The target is a NifU family protein from Spirochaetales: MADNIEKSVIDAINAIRPALQNDGGDIEFINYDAESKNAHVKLVGACAGCPMSQLTLTNGVQRYIRETVDPEITVINDNQI

The starting design is an 89-residue minibinder: SSSSSDKEKLKKIREEMIRIFTEVLKEIEESGEDDEEVKKALKKAIKELKKNPKKAQAVGISAFFAITSYSDEYAEKILKLAKEAAKLQ

Predicted structure:
């Protein structure tokens, strides 16, 4: 049961990667914490042609995962300083 | 490997995405709201779909990220189209 959620999060992230790679970036799955329902990711690469901020991208990834995996999941971008 | 029918379906998906992006751009410009990030993302998306029609999935998901901050209804439509494109590419 819990294993299925983490696998589904990883699958969702892999489906998102082409969109980010098209803009010169990428996304890496770091960790899914089932207790908090936090999915940790890392937005990587320079997005020279990308019009969207890291916050906009993080929120978009969260919306995608909430619609495709579980509406209670929160996405955390570990690129924070 | 696409068939003639798949190419026609992808063309229809691309055209519908451009229609939606254009409609959102018009709404933002008429509203006078400061949605510069969304406008830039959608203008880029239209340009890429016209230049590279095989990128409908990637462009659709990117536009979905931008449109989510503007409208849930448009975001749902774009996500559905991006998923349909993924099945055909």
């Amino acid at each position: 049961m819990a294993d299925n959620i983490e696998k589904s999060v990883i699958d969702a992230i892999n489906a998102i990667r082409p969109a980010l790679q098209n803009d010169g970036g990428d996304i890496e799955f770091i960790n899914y914490d089932a207790e908090s329902k936090n999915a940790h990711v890392k937005l990587v690469g320079a997005c020279a042609g990308c019009p969207m901020s890291q916050l906009t991208l993080t929120n978009g990834v969260q919306r995608y995962i909430r619609e495709t995996v579980d509406p209670e999941i929160t996405v955390i971008n570990d690129n924070q300083i | 490997s696409s068939s003639s029918s798949d190419k026609e379906k992808l063309k229809k998906i691309r055209e519908e995405m451009i229609r939606i992006f254009t409609e959102v751009l018009k709404e933002i410009e008429e509203s006078g709201e400061d949605d510069e990030e969304v406008k830039k993302a959608l203008k880029k998306a239209i340009k890429e779909l016209k230049k590279n029609p095989k990128k409908a999935q990637a462009v659709g998901i990117s536009a979905f990220f931008a449109i989510t901050s503007y409208s849930d209804e448009y975001a749902e439509k774009i996500l559905k189209l991006a998923k349909e494109a993924a099945k055909l590419q």

The site is mostly helical. On the target, Ile16, Met52, Gly60 and Val61 form a nonpolar patch, with Asn22 and Asp23 on one flank, Arg63, Tyr64 and Glu67 on another, and a loop carrying Pro51 through Ser53. The binder faces it with helices 2, 3 and 4. All structures and binding effects here are computed, so treat them as plausible estimates rather than measurements.

## Mutant 1: Lys44Glu/Lys55Arg/Glu76His

Binder Lys44 forms a salt bridge with target Asp23, Lys55 hydrogen-bonds to target Asn22, and Glu76 sits near the like-charged target Glu67. Given these swaps, the model would expect greatly diminished binding. No reliable complex emerges. Turning the Asp23 attraction into repulsion is a plausible cause, though no swap is isolated.

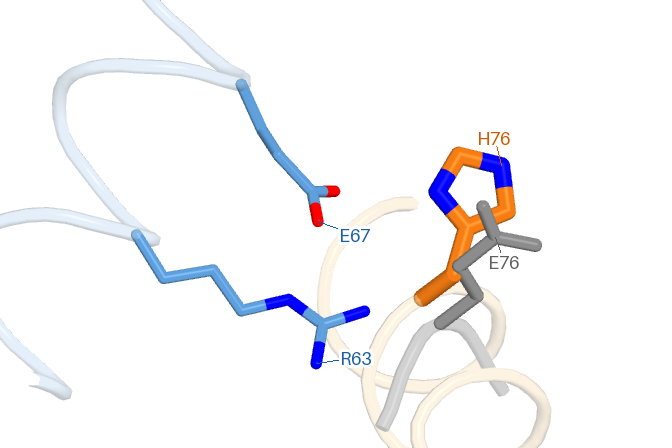
Glu76His beside target Arg63 and Glu67, with the old side chain gray, the new one orange and target residues blue. Here and below, any dashes link polar atoms that lie close in one sampled model; the discussion ignores those that don't recur across predictions.

## Mutant 2: Glu37Asn/Ala58Ser/Asp72Lys

Binder Glu37 hydrogen-bonds to target Ser53 and Thr56, Ala58 rests on target Pro18, and Asp72 pairs with target Arg63. The combination is expected to weaken binding severely. The model cannot place this binder with confidence. Asparagine may be too short for Glu37's bonds, and lysine may repel Arg63.

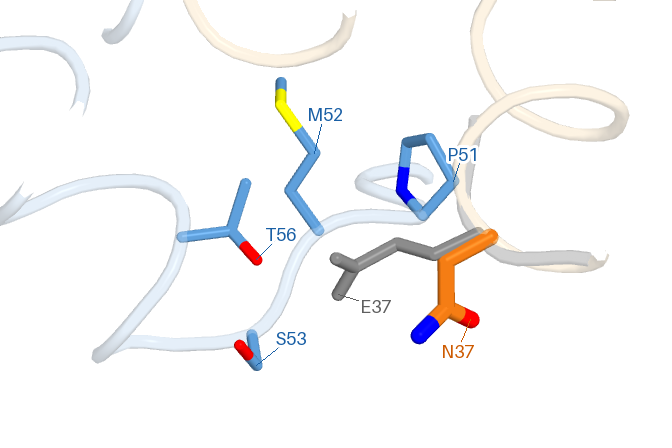
Glu37Asn, overlaid on the earlier pose, with target Pro51, Met52, Ser53 and Thr56.

## Mutant 3: Ala66Glu

Binder Ala66, in helix 3, lies against target Met52. In silico, this variant's affinity falls far below the running best. Glu66 finds no lasting partner, and binder Glu37 loses hydrogen bonds to the target's Ser53 backbone and Thr56. A larger, charged side chain probably fits poorly beside the methionine and unsettles the neighboring contacts.

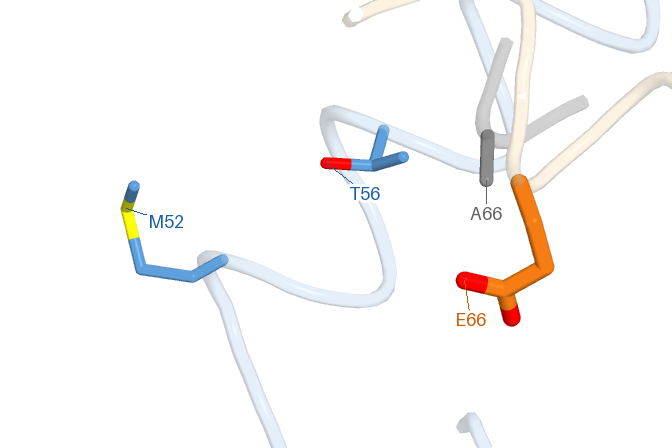
Ala66Glu with target Met52 and Thr56.

## Mutant 4: Thr68Gly

Binder Thr68, in helix 3, only grazes target Arg63. The Thr68Gly mutant should bind more avidly than the running best. The backbone at Gly68 now hydrogen-bonds to Arg63, perhaps because removing the side chain lets the arginine approach. The swap is carried forward.

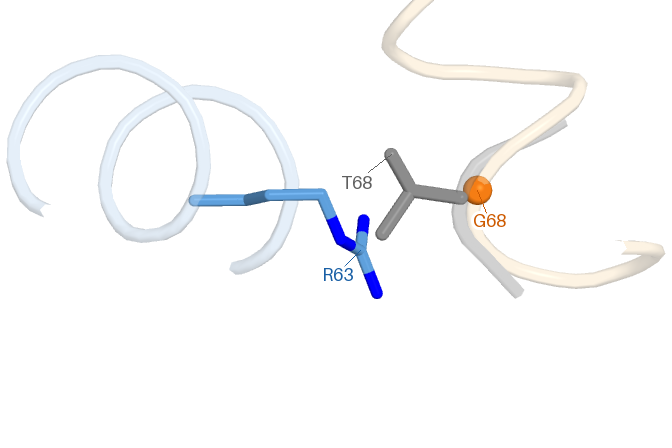
Thr68Gly with target Arg63.

## Mutant 5: Glu36Lys

Binder Glu36, in helix 2, has no consistent target contact. Given Glu36Lys, the model would expect essentially unaltered binding. Lysine makes no contact either, which likely explains why the charge reversal is tolerated. The running best keeps Glu36.

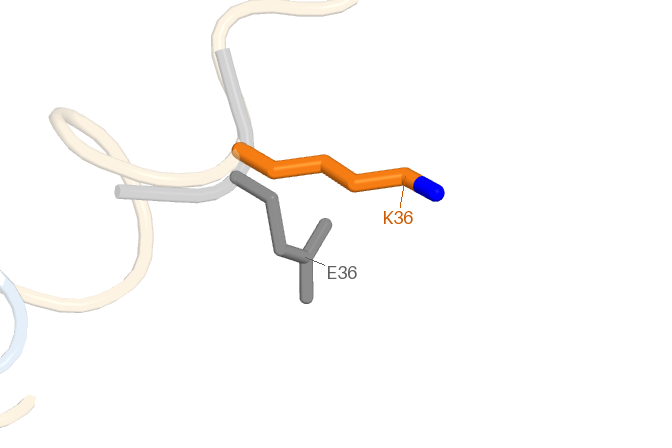
Glu36Lys, with no target residue near enough to draw.

## Mutant 6: Glu48Asp

Binder Glu48, in helix 2, hydrogen-bonds to target Asn22. Glu48Asp is expected to improve binding. Aspartate keeps the bond despite lying near target Asp23, and elsewhere binder Glu76 gains a salt bridge to target Arg63. A shorter side chain may be easier to hold in place, but the contacts offer no clear explanation. Asp48 joins Gly68 in the running best.

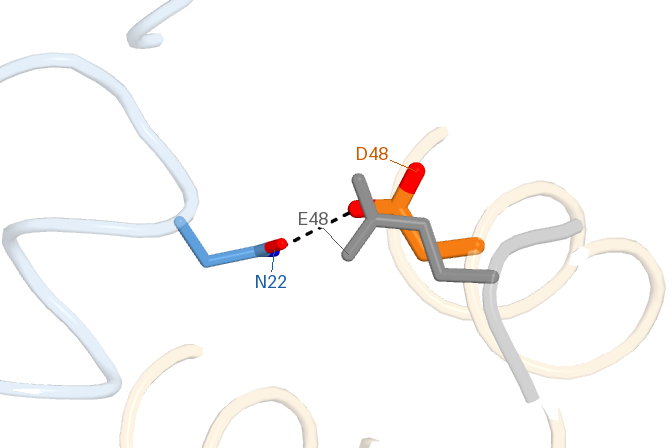
Glu48Asp with target Asn22.

## Mutant 7: Glu37Val/Asp72Gln/Leu79Arg

Binder Glu37 bonds to target Ser53 and Thr56, Asp72 pairs with target Arg63, and Leu79 leans on target Tyr64 and Glu67. In silico, this variant's affinity declines steeply. Val37 merely brushes target Pro51, Gln72 disengages, and Arg79 keeps only Tyr64. Losing polar contacts in separate regions probably adds up.

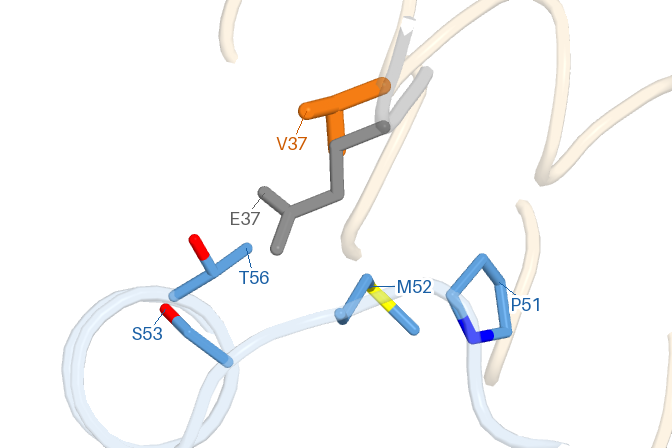
Glu37Val with target Pro51, Met52, Ser53 and Thr56.

## Mutant 8: Val59Phe/Phe65Ala/Glu76Lys

Binder Val59 skims target Asn22, Phe65 nestles among target Ile16, Met52, Leu57, Gly60 and Val61, and Glu76 pairs with target Arg63. This mutant should bind far less avidly than the running best. The binder shifts: Phe59 makes only glancing contact, Ala65 hardly reaches the target, and Lys76 rests against target Glu67. Removing the ring from the nonpolar patch is the likeliest cause, though unproven.

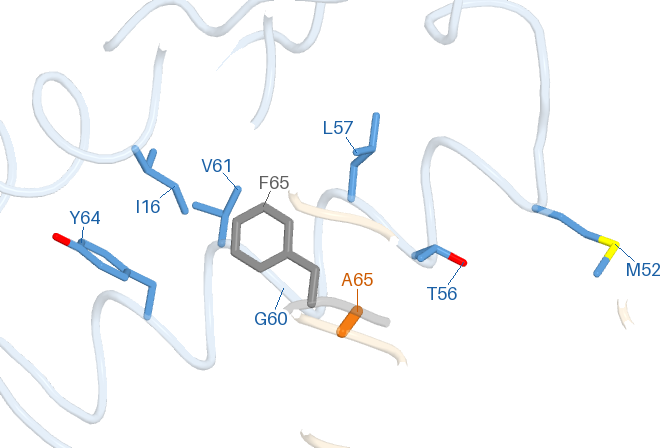
Phe65Ala with target residues including Ile16, Met52, Leu57, Gly60 and Val61.

## Mutant 9: Glu37Ser

Binder Glu37 lies along target Met52 and Thr56, hydrogen-bonding to Thr56 and to both the side chain and backbone of Ser53. Given Glu37Ser alone, the model would expect diminished binding. Serine holds none of these contacts. Polarity apparently is not enough without glutamate's reach and carboxylate, consistent with the earlier asparagine and valine mutants.

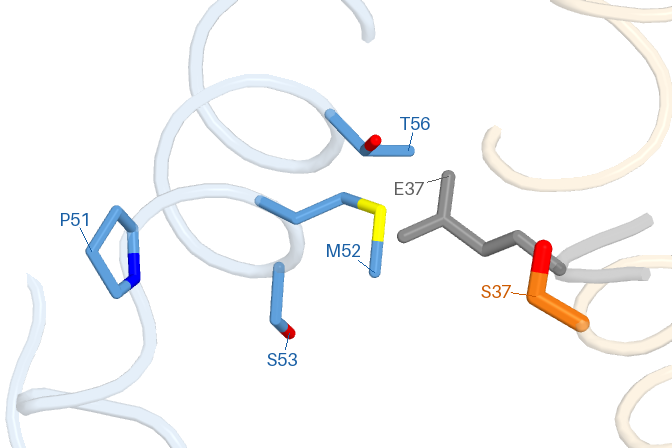
Glu37Ser with target Pro51, Met52, Ser53 and Thr56.

## Mutant 10: Phe65Asp/Asp72Trp/Leu79Asn

Binder Phe65 fills the nonpolar patch, Asp72 pairs with target Arg63, and Leu79 covers target Tyr64. These swaps are expected to weaken binding drastically. No dependable pose results. Burying a charge at position 65 is probably costly, and the other swaps may contribute.

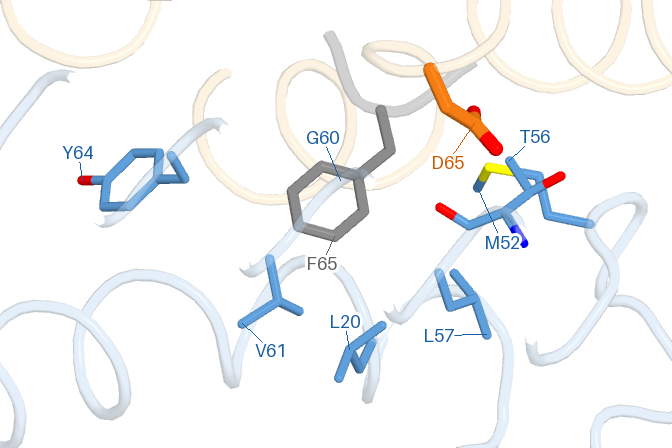
Phe65Asp, overlaid on the earlier pose, with target residues including Leu20, Met52, Leu57 and Val61.

## Mutant 11: Ser62Asp/Phe64Leu/Phe65Met

In binder helix 3, Ser62 hydrogen-bonds to target Asp23, Phe64 lies against target Arg63 and Tyr64, and Phe65 occupies the patch. In silico, this variant's affinity drops sharply, and its placement is uncertain. Asp62 could repel Asp23, while leucine and methionine, though hydrophobic, lack the rings' broad, flat surfaces.

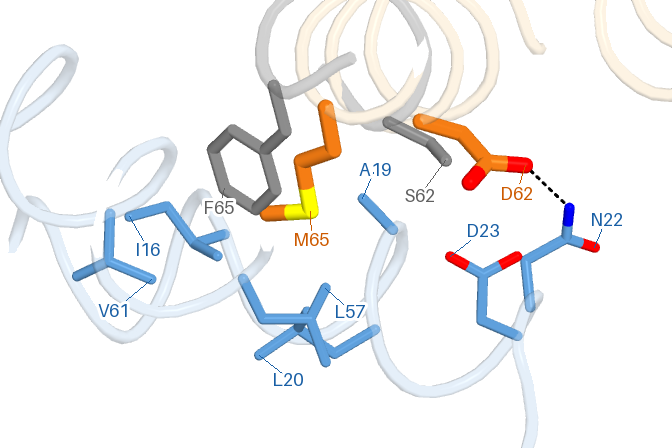
Phe65Met and Ser62Asp with target residues including Ile16, Leu20, Asp23 and Val61.

## Mutant 12: Glu76Pro

Binder Glu76, in helix 4, pairs with target Arg63 near target Glu67. The Glu76Pro mutant should bind less avidly than the running best. Proline makes no lasting target contact, and binder Ser62 loses its bond to target Asp23. Besides removing the salt bridge, proline may distort the helix, since it cannot donate a backbone hydrogen bond.

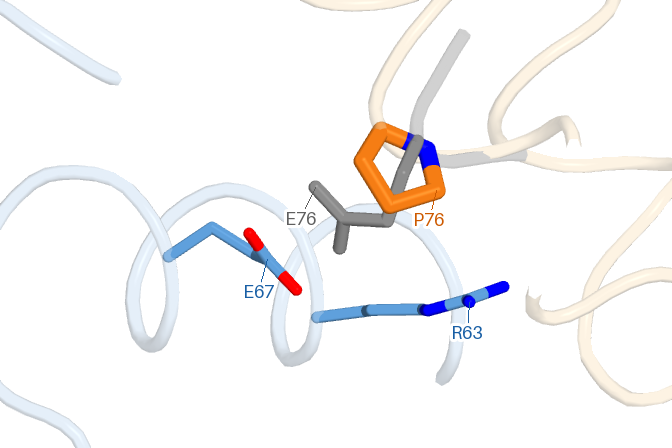
Glu76Pro with target Arg63 and Glu67.

## Mutant 13: Ala58Ile/Gly68Ser/Ile78Met

Binder Ala58 touches target Pro18, Gly68 has only light contact with target Arg63 in the current model, and Ile78 has no regular target partner. Given these swaps, the model would expect about the same binding. Ile58 extends to target Ala19 and Asn22, while Ser68 and Met78 change little. Binder Ile61 loses target Tyr64, so gains and losses may cancel. None is kept.

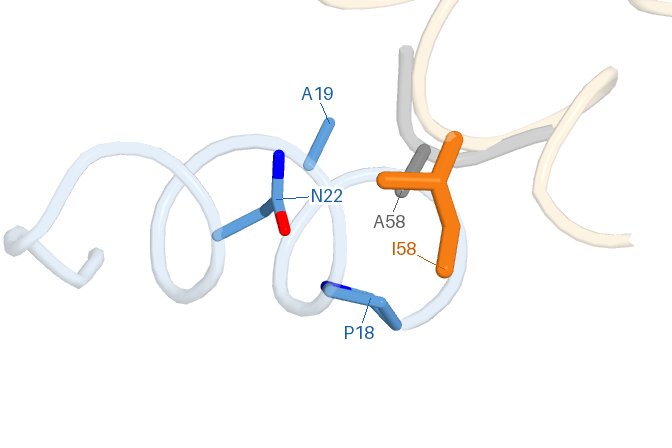
Ala58Ile with target Pro18, Ala19 and Asn22.

## Mutant 14: Ala41Lys

Binder Ala41, in helix 2, sits against target Pro51. Ala41Lys is expected to weaken binding greatly. Lysine gains a salt bridge to target Asp23, but the Pro51 contact disappears and binder Glu37 loses bonds to the target's Ser53 backbone and Thr56. The long side chain probably disturbs the fit against the loop, costing more than the new ion pair returns.

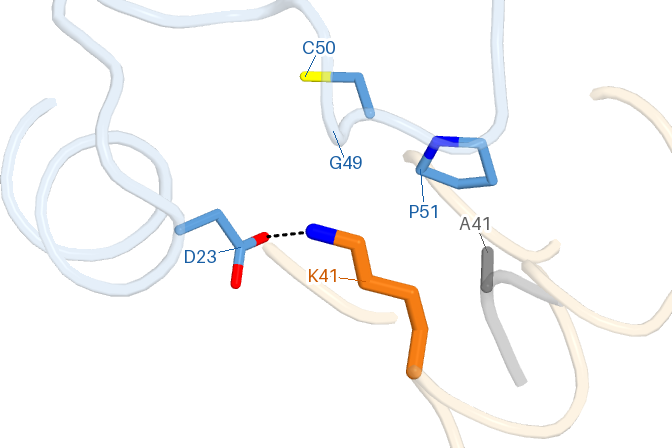
Ala41Lys with target Asp23, Gly49, Cys50 and Pro51.

## Mutant 15: Ile61Val/Ser62Asn/Ala75Val

Binder Ile61 contacts target Ala19 and Tyr64, Ser62 bonds to target Asp23, and Ala75 grazes target Arg63. In silico, this variant's affinity falls well below the running best. Asn62 adds contacts with target Ala19 and Met52, but Val61 loses Tyr64. Val75 presses on Arg63, whose salt bridge with binder Glu76 disappears. Crowding is possible, though the contacts hardly account for so large a decline.

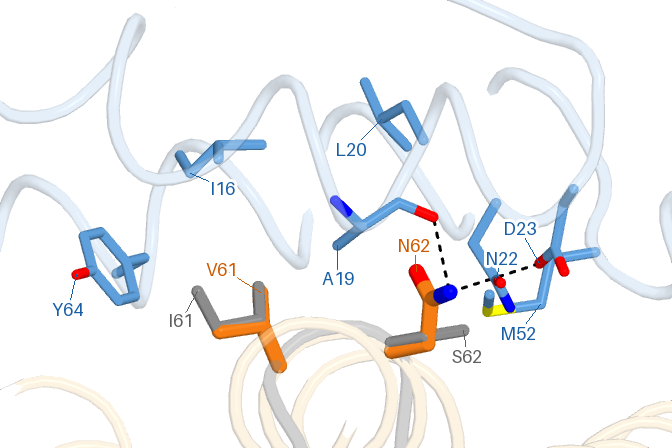
Ser62Asn and Ile61Val with target residues including Ala19, Asp23, Met52 and Tyr64.

## Mutant 16: Lys55Met/Ser69Glu/Lys83Leu

Binder Lys55, in a loop, hydrogen-bonds to target Asn22, Ser69 has no steady partner, and Lys83 brushes target Thr68. This mutant should bind more avidly than the running best. Met55 rests on Asn22 without the hydrogen bond, Glu69 reaches target Thr56, and Leu83 lightly touches target Tyr64 and Thr68. Added packing may outweigh the lost bonds, including binder Glu76's bridge to target Arg63. No swap can take individual credit, and all are kept.

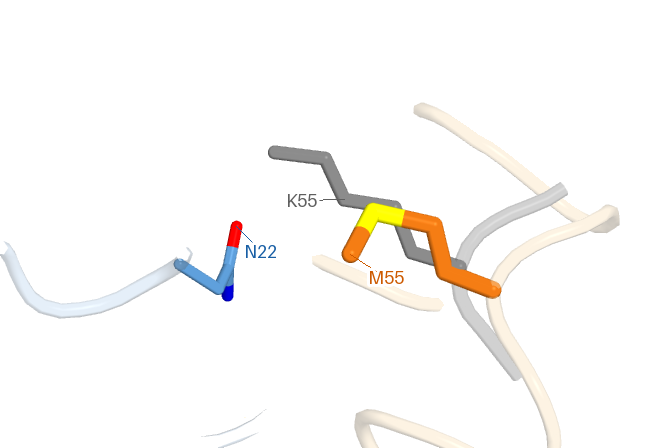
Lys55Met with target Asn22.

## What this target wants

The best design overall carries Glu48Asp/Lys55Met/Thr68Gly/Ser69Glu/Lys83Leu. It has a confidently modeled interface and is predicted to bind far better than the start.

Its sequence is: SSSSSDKEKLKKIREEMIRIFTEVLKEIEESGEDDEEVKKALKKAIKDLKKNPKMAQAVGISAFFAIGEYSDEYAEKILKLALEAAKLQ

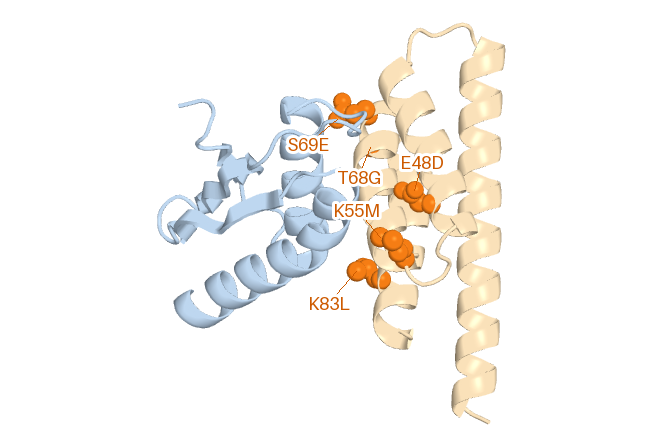
The final complex, with the target pale blue, the binder pale orange and side chains that differ from the start as orange spheres.

The predictions favor keeping the binder's nonpolar center: Phe65 in the target's patch, with Ile61, Phe64 and Leu79 around target Tyr64. These positions only change alongside others, so their individual importance is inferred. Single swaps give firmer support to glutamate at binder position 37, reaching target Ser53 and Thr56, and to small alanines at 41 and 66, near target Pro51 and Met52.

At the edges, the predictions favor binder Gly68 beside target Arg63, Asp48 beside target Asn22, and Met55, Glu69 and Leu83 as a group. Binder Lys44 remains a sensible partner for target Asp23. They disfavor shortening Glu37, placing long charged side chains at 41 or 66, putting proline at 76, and combinations that remove the ring at 65. A new contact seems worth little if it disturbs those already holding the binder in place.